Side-chain swaps in a minibinder for a Mucorineae protein

The target was the ARS-binding protein 1 N-terminal domain-containing protein from Mucorineae.

Target sequence: MSNTRLRLTLSQKIEILDQFAMGNTNQIELGKWAQQKFDLIKPLSQQTVSNILSNADQLYSNIVAIKNSKSLKLPKYPQLDEEVCGN

Starting binder: SRRRRLRRVKRKLQQQLNIMEQFMRPSPAQRRELRAIKRELAQSEDNLLAVAERIQRFLEQVRREAPRSRTRLGQRVIENIEARARELRRLMQ

This is the structural model for those sequences.
Amino acid sequence: MSNTRLRLTLSQKIEILDQFAMGNTNQIELGKWAQQKFDLIKPLSQQTVSNILSNADQLYSNIVAIKNSKSLKLPKYPQLDEEVCGN
Amino acid sequence: SRRRRLRRVKRKLQQQLNIMEQFMRPSPAQRRELRAIKRELAQSEDNLLAVAERIQRFLEQVRREAPRSRTRLGQRVIENIEARARELRRLMQ
């Protein structure tokens, strides 16, 4: 079994933060919630959830910046078919 | 039914008020008011409009005074409580 690391998108991290803000504050339960919500092989570790919570203001700022960039900087020609990933 | 929806809204509101107590670092006076609100919410069946108004006044004070009310996560917590209080008011009308 290889050491496969879990990669969450910015949007998924925001969903976890929003779930915390709704009152689901137990980090182990949040990891299980994320597993079910995102169809992950295993629950997120408490450490992963803790890292997301500690970075909350940056994550929220990043998602706002991405939305504003799309709104304010639409190119007059099509962008290349490149992914736009959060983070 | 309306009664089932009210019970669900009250439960969610209790959960959200708990995060306020644990996360937003309210003052001792604010903590006492928060606990009083939680008691009234749990015990009331027909005075929930007054509870919703009490919650709104409390949140205005939190916005002014609690240290974490200025963080983006703290603002999200406050917004969620306000939305639930609005839902509570709608169900009581």

All structures and outcomes here came from computational prediction, not measurement.

We began with L73F, in helix 4 of the binder. The starting binder could not be placed reliably on the target, so L73 had no known partners. With L73F in place, the binder was predicted to underperform the start. Its placement remained uncertain, leaving no contacts to explain why.

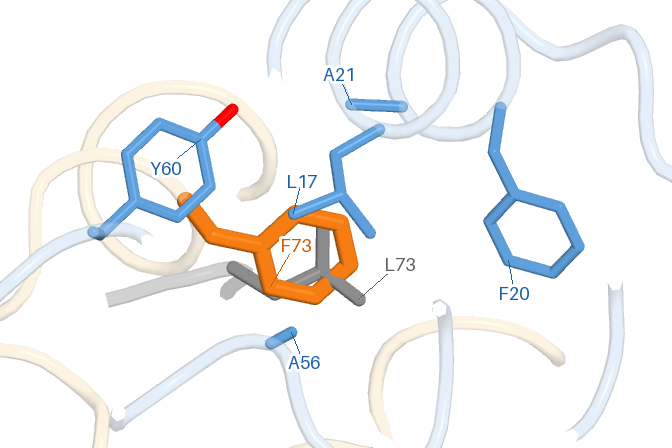
L73F near target L17, F20 and Y60, with the old side chain gray, the new one orange and target residues blue. Throughout, dashed lines are the polar contacts of just the one model drawn; the text follows the consensus of the predictions, so the two can differ.

Returning to the start, we tried I19Q/R72Y, in helices 1 and 4, again with no known partners. Together, the swaps boosted predicted binding, giving us a new working design. Q19 hydrogen-bonded to the backbone of target F20 and touched T25. Y72 lay against target D57, Y60, S61 and V64, its backbone hydrogen-bonding to D57. Either swap might have anchored its helix.

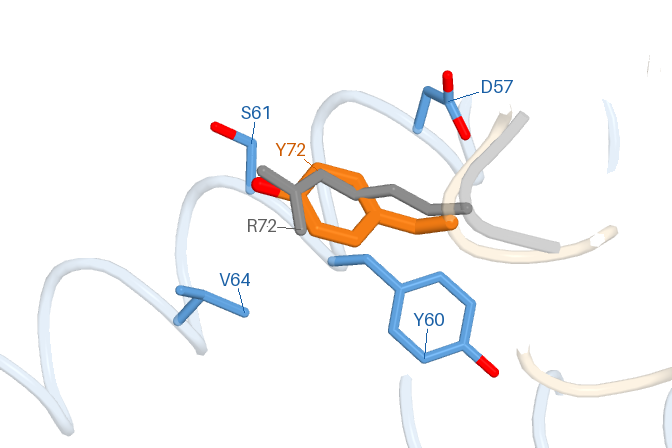
R72Y beside target D57, Y60, S61 and V64.

Next came F23H/T71K. F23, in helix 1, rested on target F20, and the loop residue T71 on target D57. The modelled grip loosened. The binder shifted, with H23 meeting target T25 and K71 staying by D57. Opposite charges there evidently did not guarantee a gain.

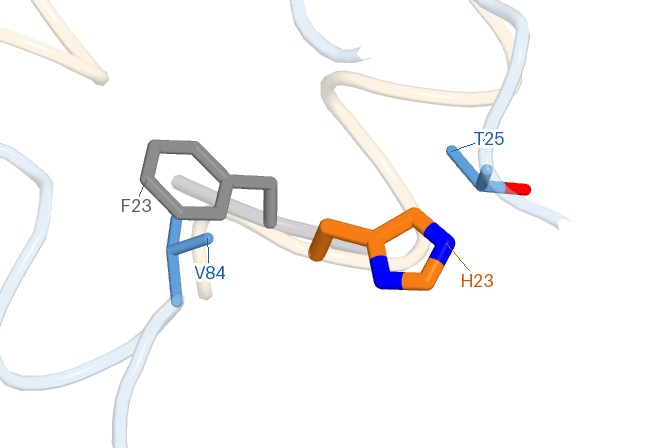
F23H near target T25 and V84.

Q15G/Q19K replaced one glutamine that grazed target G23 and another that bonded to target F20's backbone. Predicted recognition was far poorer, and no reliable placement emerged. Glycine may have weakened helix 1, or lysine may have fitted the backbone site badly.

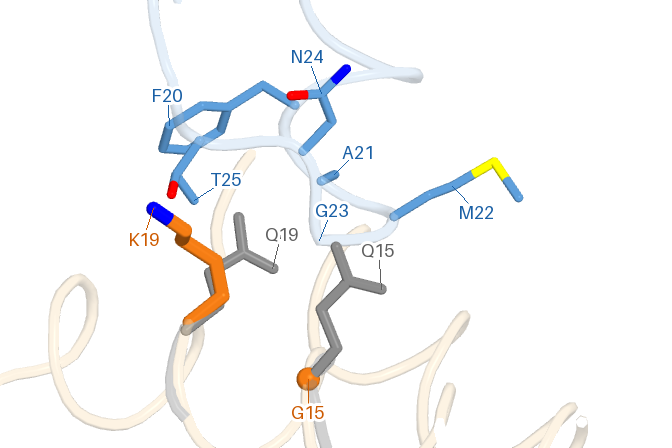
Q15G/Q19K near target F20, G23 and T25.

In Q16H/T71R, the original glutamine brushed target M22 and the threonine leaned on target D57. This variant looked like a much worse binder in the prediction. Its position became uncertain, so the contacts offered no explanation.

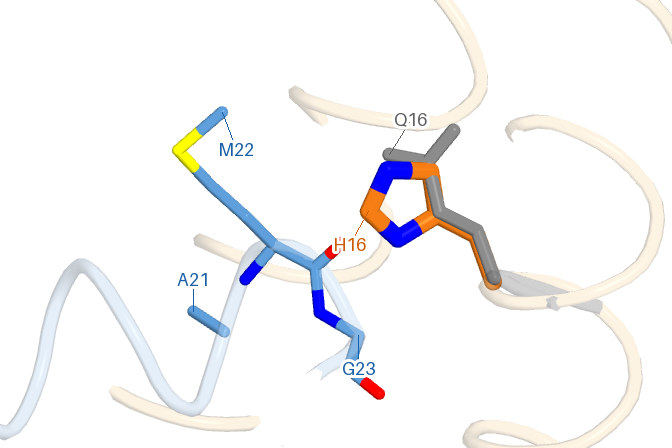
Q16H near target A21, M22 and G23.

Y72H/L73V changed the tyrosine lying along target D57 and Y60, and the leucine nestled against target F20, A56 and Y60. Per the model, the pair probably lowered affinity sharply. No dependable arrangement remained, perhaps because the smaller side chains covered too little of this hydrophobic patch.

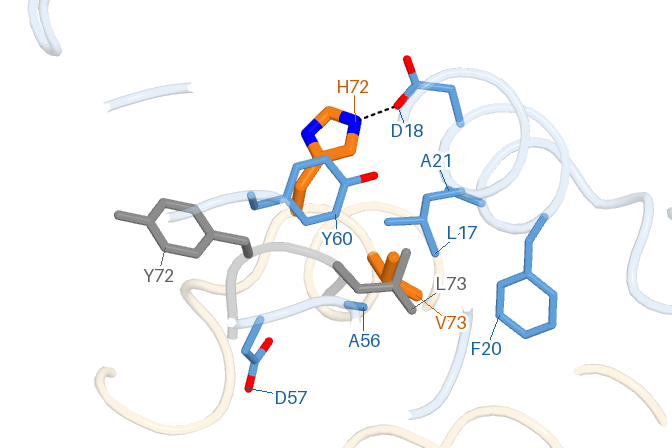
Y72H/L73V near target F20, A56, D57 and Y60.

R68G/T71G altered the binder's loop, where R68 had no lasting target contact and T71 touched target D57. With both glycines in place, the binder was predicted to outperform the working design, and replaced it. G71 only skimmed D57, while Y72 reached target L17 and hydrogen-bonded to D18, giving up S61 and V64. A more flexible loop may have let helix 4 settle differently.

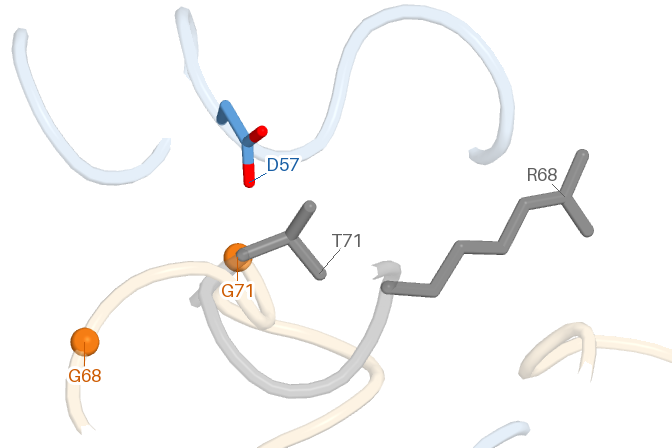
R68G/T71G with target D57.

Then came Q16I/V77L, where Q16 sat against target M22 and V77, in helix 4, against target A21. In this binder, the swaps reduced predicted binding. I16 touched target M22 and G23, and L77 kept A21, but binder Q19 lost its contact with A21 and a hydrogen bond to G23's backbone. Those losses may have mattered.

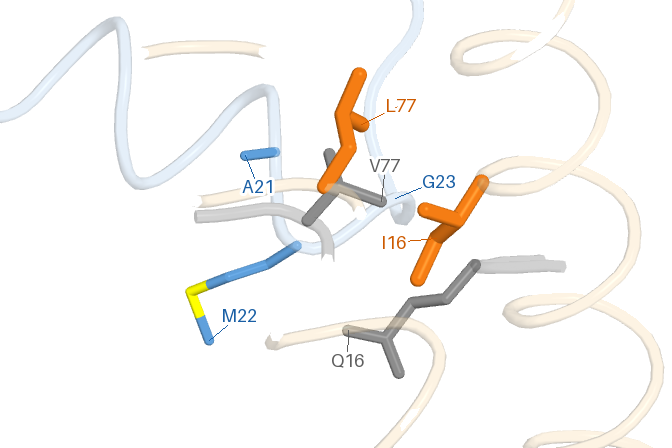
Q16I/V77L beside target A21, M22 and G23.

Q16V/Q19F/R76M replaced three polar residues. Q16 touched target M22, Q19 bonded to the backbone of target F20 and G23, and R76 formed a salt bridge with target D18. The modelled grip loosened greatly, and the binder had no clear position. None of the new side chains could sustain those polar links, a plausible cause.

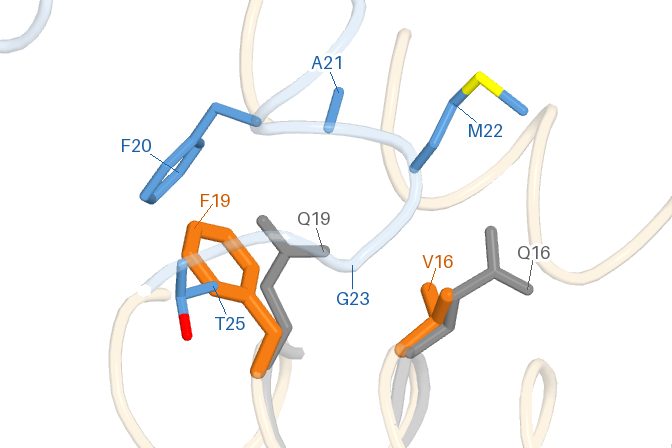
Q16V/Q19F near target F20, M22 and G23.

In F23R/L73N/R76H, the old residues were the phenylalanine on target F20, the leucine against target L17, F20 and A56, and the arginine paired with target D18. Predicted recognition was far poorer, with no trustworthy placement. Hydrophobic contact and charge pairing had probably both suffered.

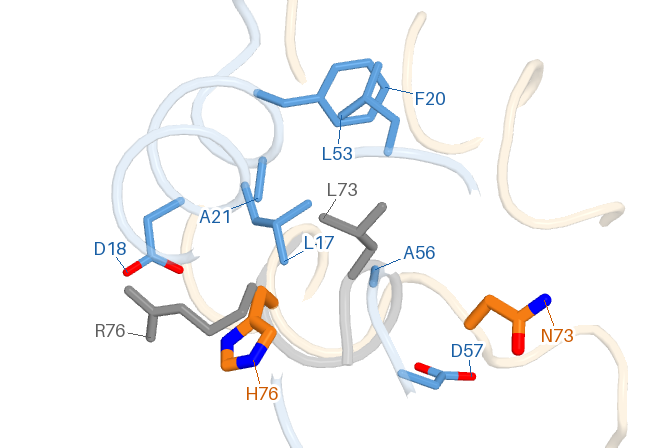
L73N/R76H near target L17, D18 and F20.

Q16R/Y72F/R76H changed the glutamine on target M22 and two partners of target D18, the hydrogen-bonding tyrosine and the salt-bridging arginine. The variant looked like a far worse binder computationally, and could not be positioned reliably. Phenylalanine lacks the hydroxyl and histidine is mostly neutral, so D18 may have lost both partners.

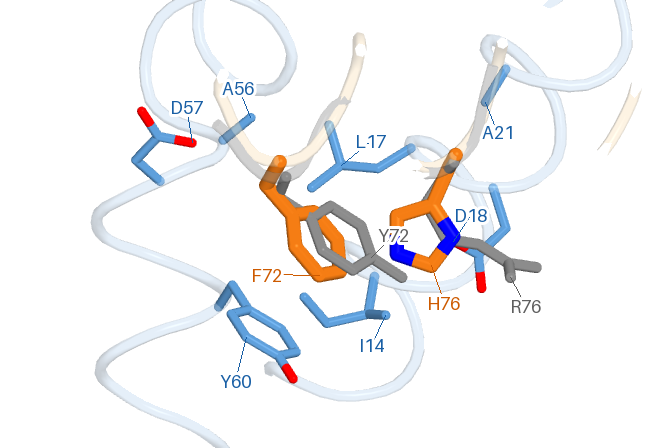
Y72F/R76H near target L17, D18 and Y60.

F23H/L49D combined the position touching target F20 with a helix 3 leucine that made no sustained target contact. Per the model, the pair probably lowered affinity greatly. H23 still met F20 and D49 stayed off the interface, but binder Y72 and L73 lost target L17, and Y72 lost its bond to D18. Aspartate may have disturbed the binder's own fold.

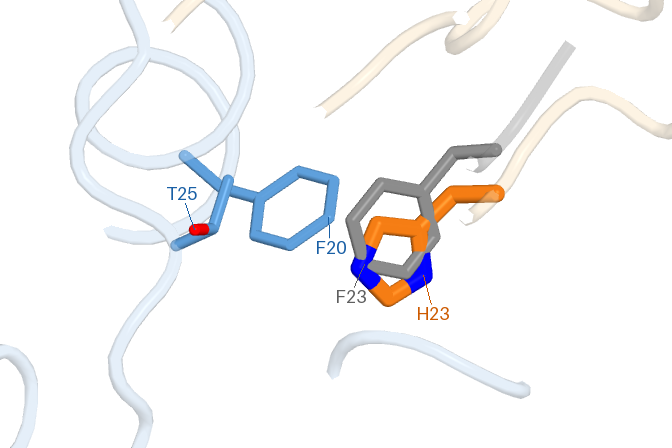
F23H near target F20 and T25.

We next tried L6I/Q15N/Q19A, all in helix 1. L6 lay off the interface, Q15 grazed target G23, and Q19 bonded to the backbone of target F20 and G23. With these swaps, the binder was predicted to outperform the working design, and took its place. N15 hydrogen-bonded to G23's backbone, A19 rested on F20, and binder Q16 gained bonds to the backbone of target A21 and M22. Shorter side chains may have let the helix approach more closely, outweighing Y72's lost contacts with target L17 and D18.

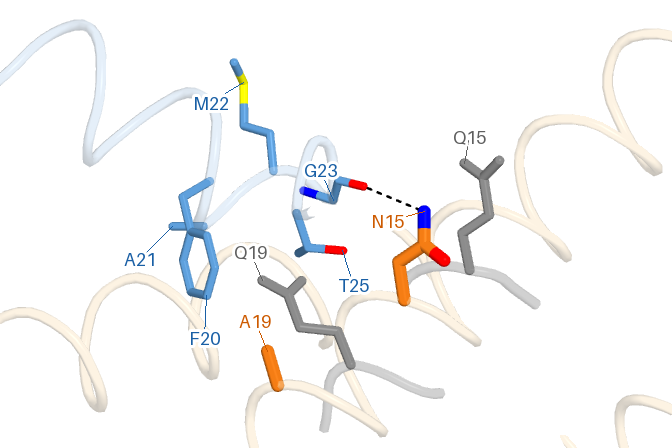
Q15N/Q19A beside target F20, A21, M22, G23 and T25.

For F23H/L73D/V77I, F23 had touched target F20, L73 target F20, A56 and Y60, and V77 target A21. In this binder, the swaps greatly reduced predicted binding, leaving no convincing placement. Burying a charge at 73, on a hydrophobic patch beside target D57, seemed the likeliest problem.

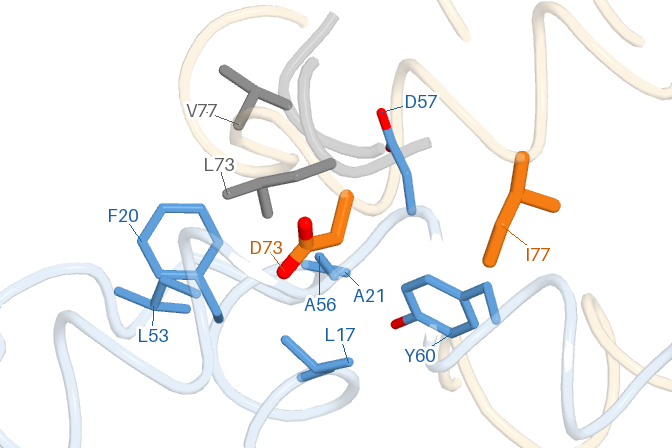
L73D/V77I near target F20, A21, A56 and D57.

Then F23H was made alone, replacing the ring on target F20. The modelled grip stayed about the same, and we kept phenylalanine. H23 also touched F20, so either ring apparently served. This pointed toward the accompanying swaps, including L49D, in the earlier F23H losses, although the backgrounds were not all the same.

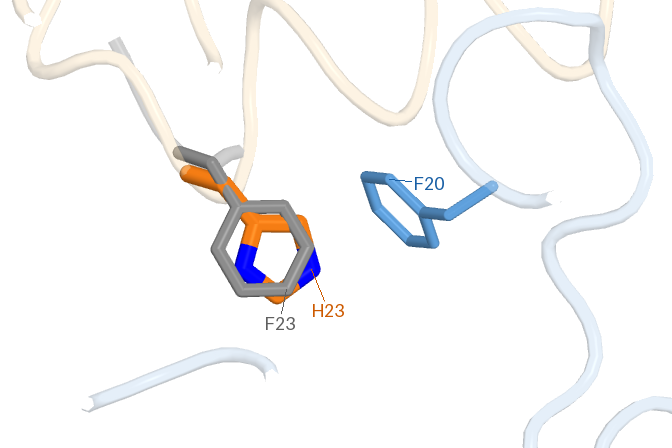
F23H beside target F20.

F23L/R76K changed that phenylalanine on target F20 and the arginine that paired with target D18 and touched Y60. Predicted recognition was poorer. L23 kept F20 and K76 kept Y60, but the salt bridge vanished, as did binder N15's bond to target G23. Positive charge alone seemed insufficient, perhaps because lysine lacks arginine's reach and broad bonding tip.

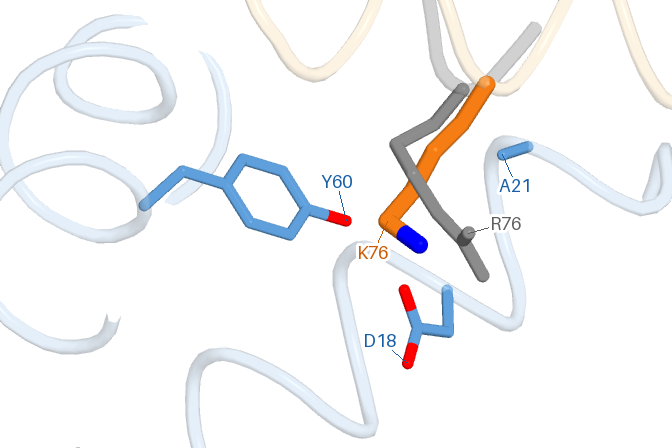
R76K near target D18, A21 and Y60.

In A19V/G71D/Y72R, A19 had rested on target F20, G71 had skimmed target D57, and Y72 had lain along target D57, Y60, S61 and V64. The variant looked like a worse binder in the model. R72 kept Y60 and hydrogen-bonded to S61, but D71 put a negative charge beside D57. V19 spread onto target G23 and T25, which binder N15 lost. Repulsion and crowding may both have contributed.

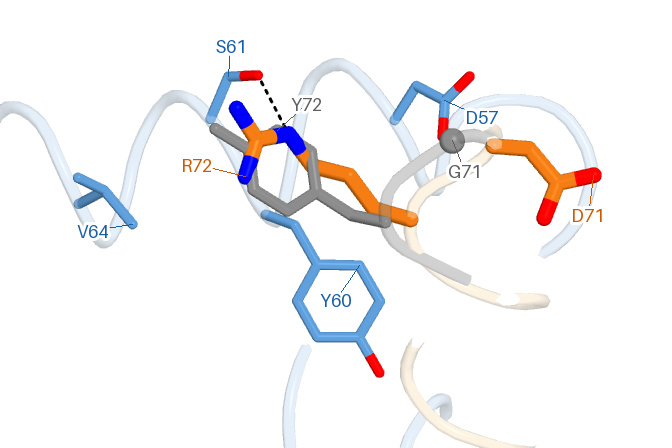
G71D/Y72R beside target D57, Y60, S61 and V64.

K12D/Q16L replaced two hydrogen-bonding residues in helix 1. K12 bonded to target N24, and Q16 to the backbone of target A21 and M22. Per the model, the pair probably lowered affinity. D12 only brushed M22, and L16 touched target A21, M22 and G23 without hydrogen bonding. Nonpolar contact apparently could not make up for the missing bonds.

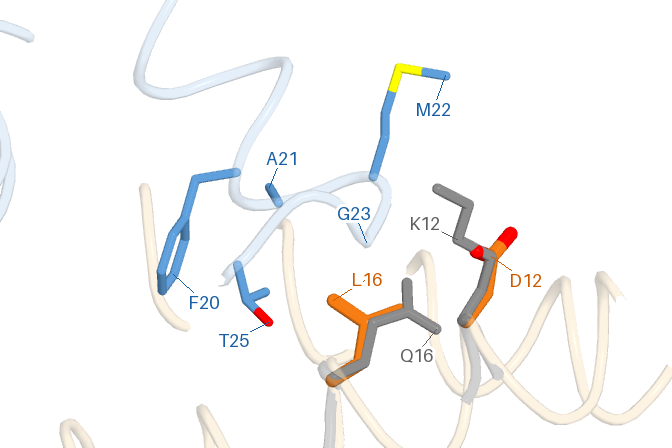
K12D/Q16L near target A21, M22 and G23.

V77L was then made alone, lengthening the side chain on target A21. With it in place, the binder was predicted to outperform the working design, and the swap was kept. L77 still touched A21, but the binder shifted, so Y72 and L73 regained target L17 and Y72 bonded to target D18 again. Leucine may have reseated helix 4. This cast suspicion on Q16I in the earlier Q16I/V77L loss, though the background had since changed.

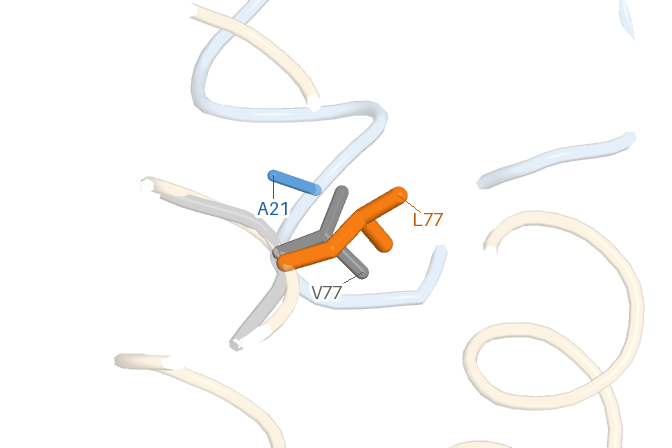
V77L beside target A21.

That was the best design overall, carrying L6I/Q15N/I19A/R68G/T71G/R72Y/V77L. It was predicted to bind far better than the start, with a confidently modelled interface.

Final binder: SRRRRIRRVKRKLQNQLNAMEQFMRPSPAQRRELRAIKRELAQSEDNLLAVAERIQRFLEQVRREAPGSRGYLGQRLIENIEARARELRRLMQ

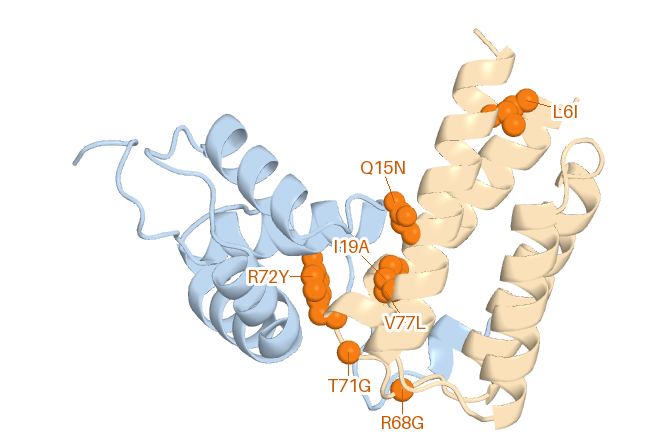
The final complex, with the target pale blue, the binder pale orange and side chains differing from the start as orange spheres.

So what did this target want? The predictions favored two binder helices combining hydrophobic contact with well-placed polar groups. In helix 1, that meant K12, N15 and Q16 hydrogen-bonding along target A21 to N24, mostly to backbone, with a small A19 and a ring at 23 against target F20. In helix 4, it meant Y72 and L73 covering target L17, F20 and Y60, R76 pairing with target D18, and L77 on target A21. Binder N80 and R84 also met target M22, but were never varied.

The predictions favored glycines at loop positions 68 and 71, and disfavored replacing Q16, L73 or R76, putting a negative charge near target D57, or charging the binder's L49. Most swaps came in groups, so these preferences were largely inferred, and whether any of these designs really binds remains unknown.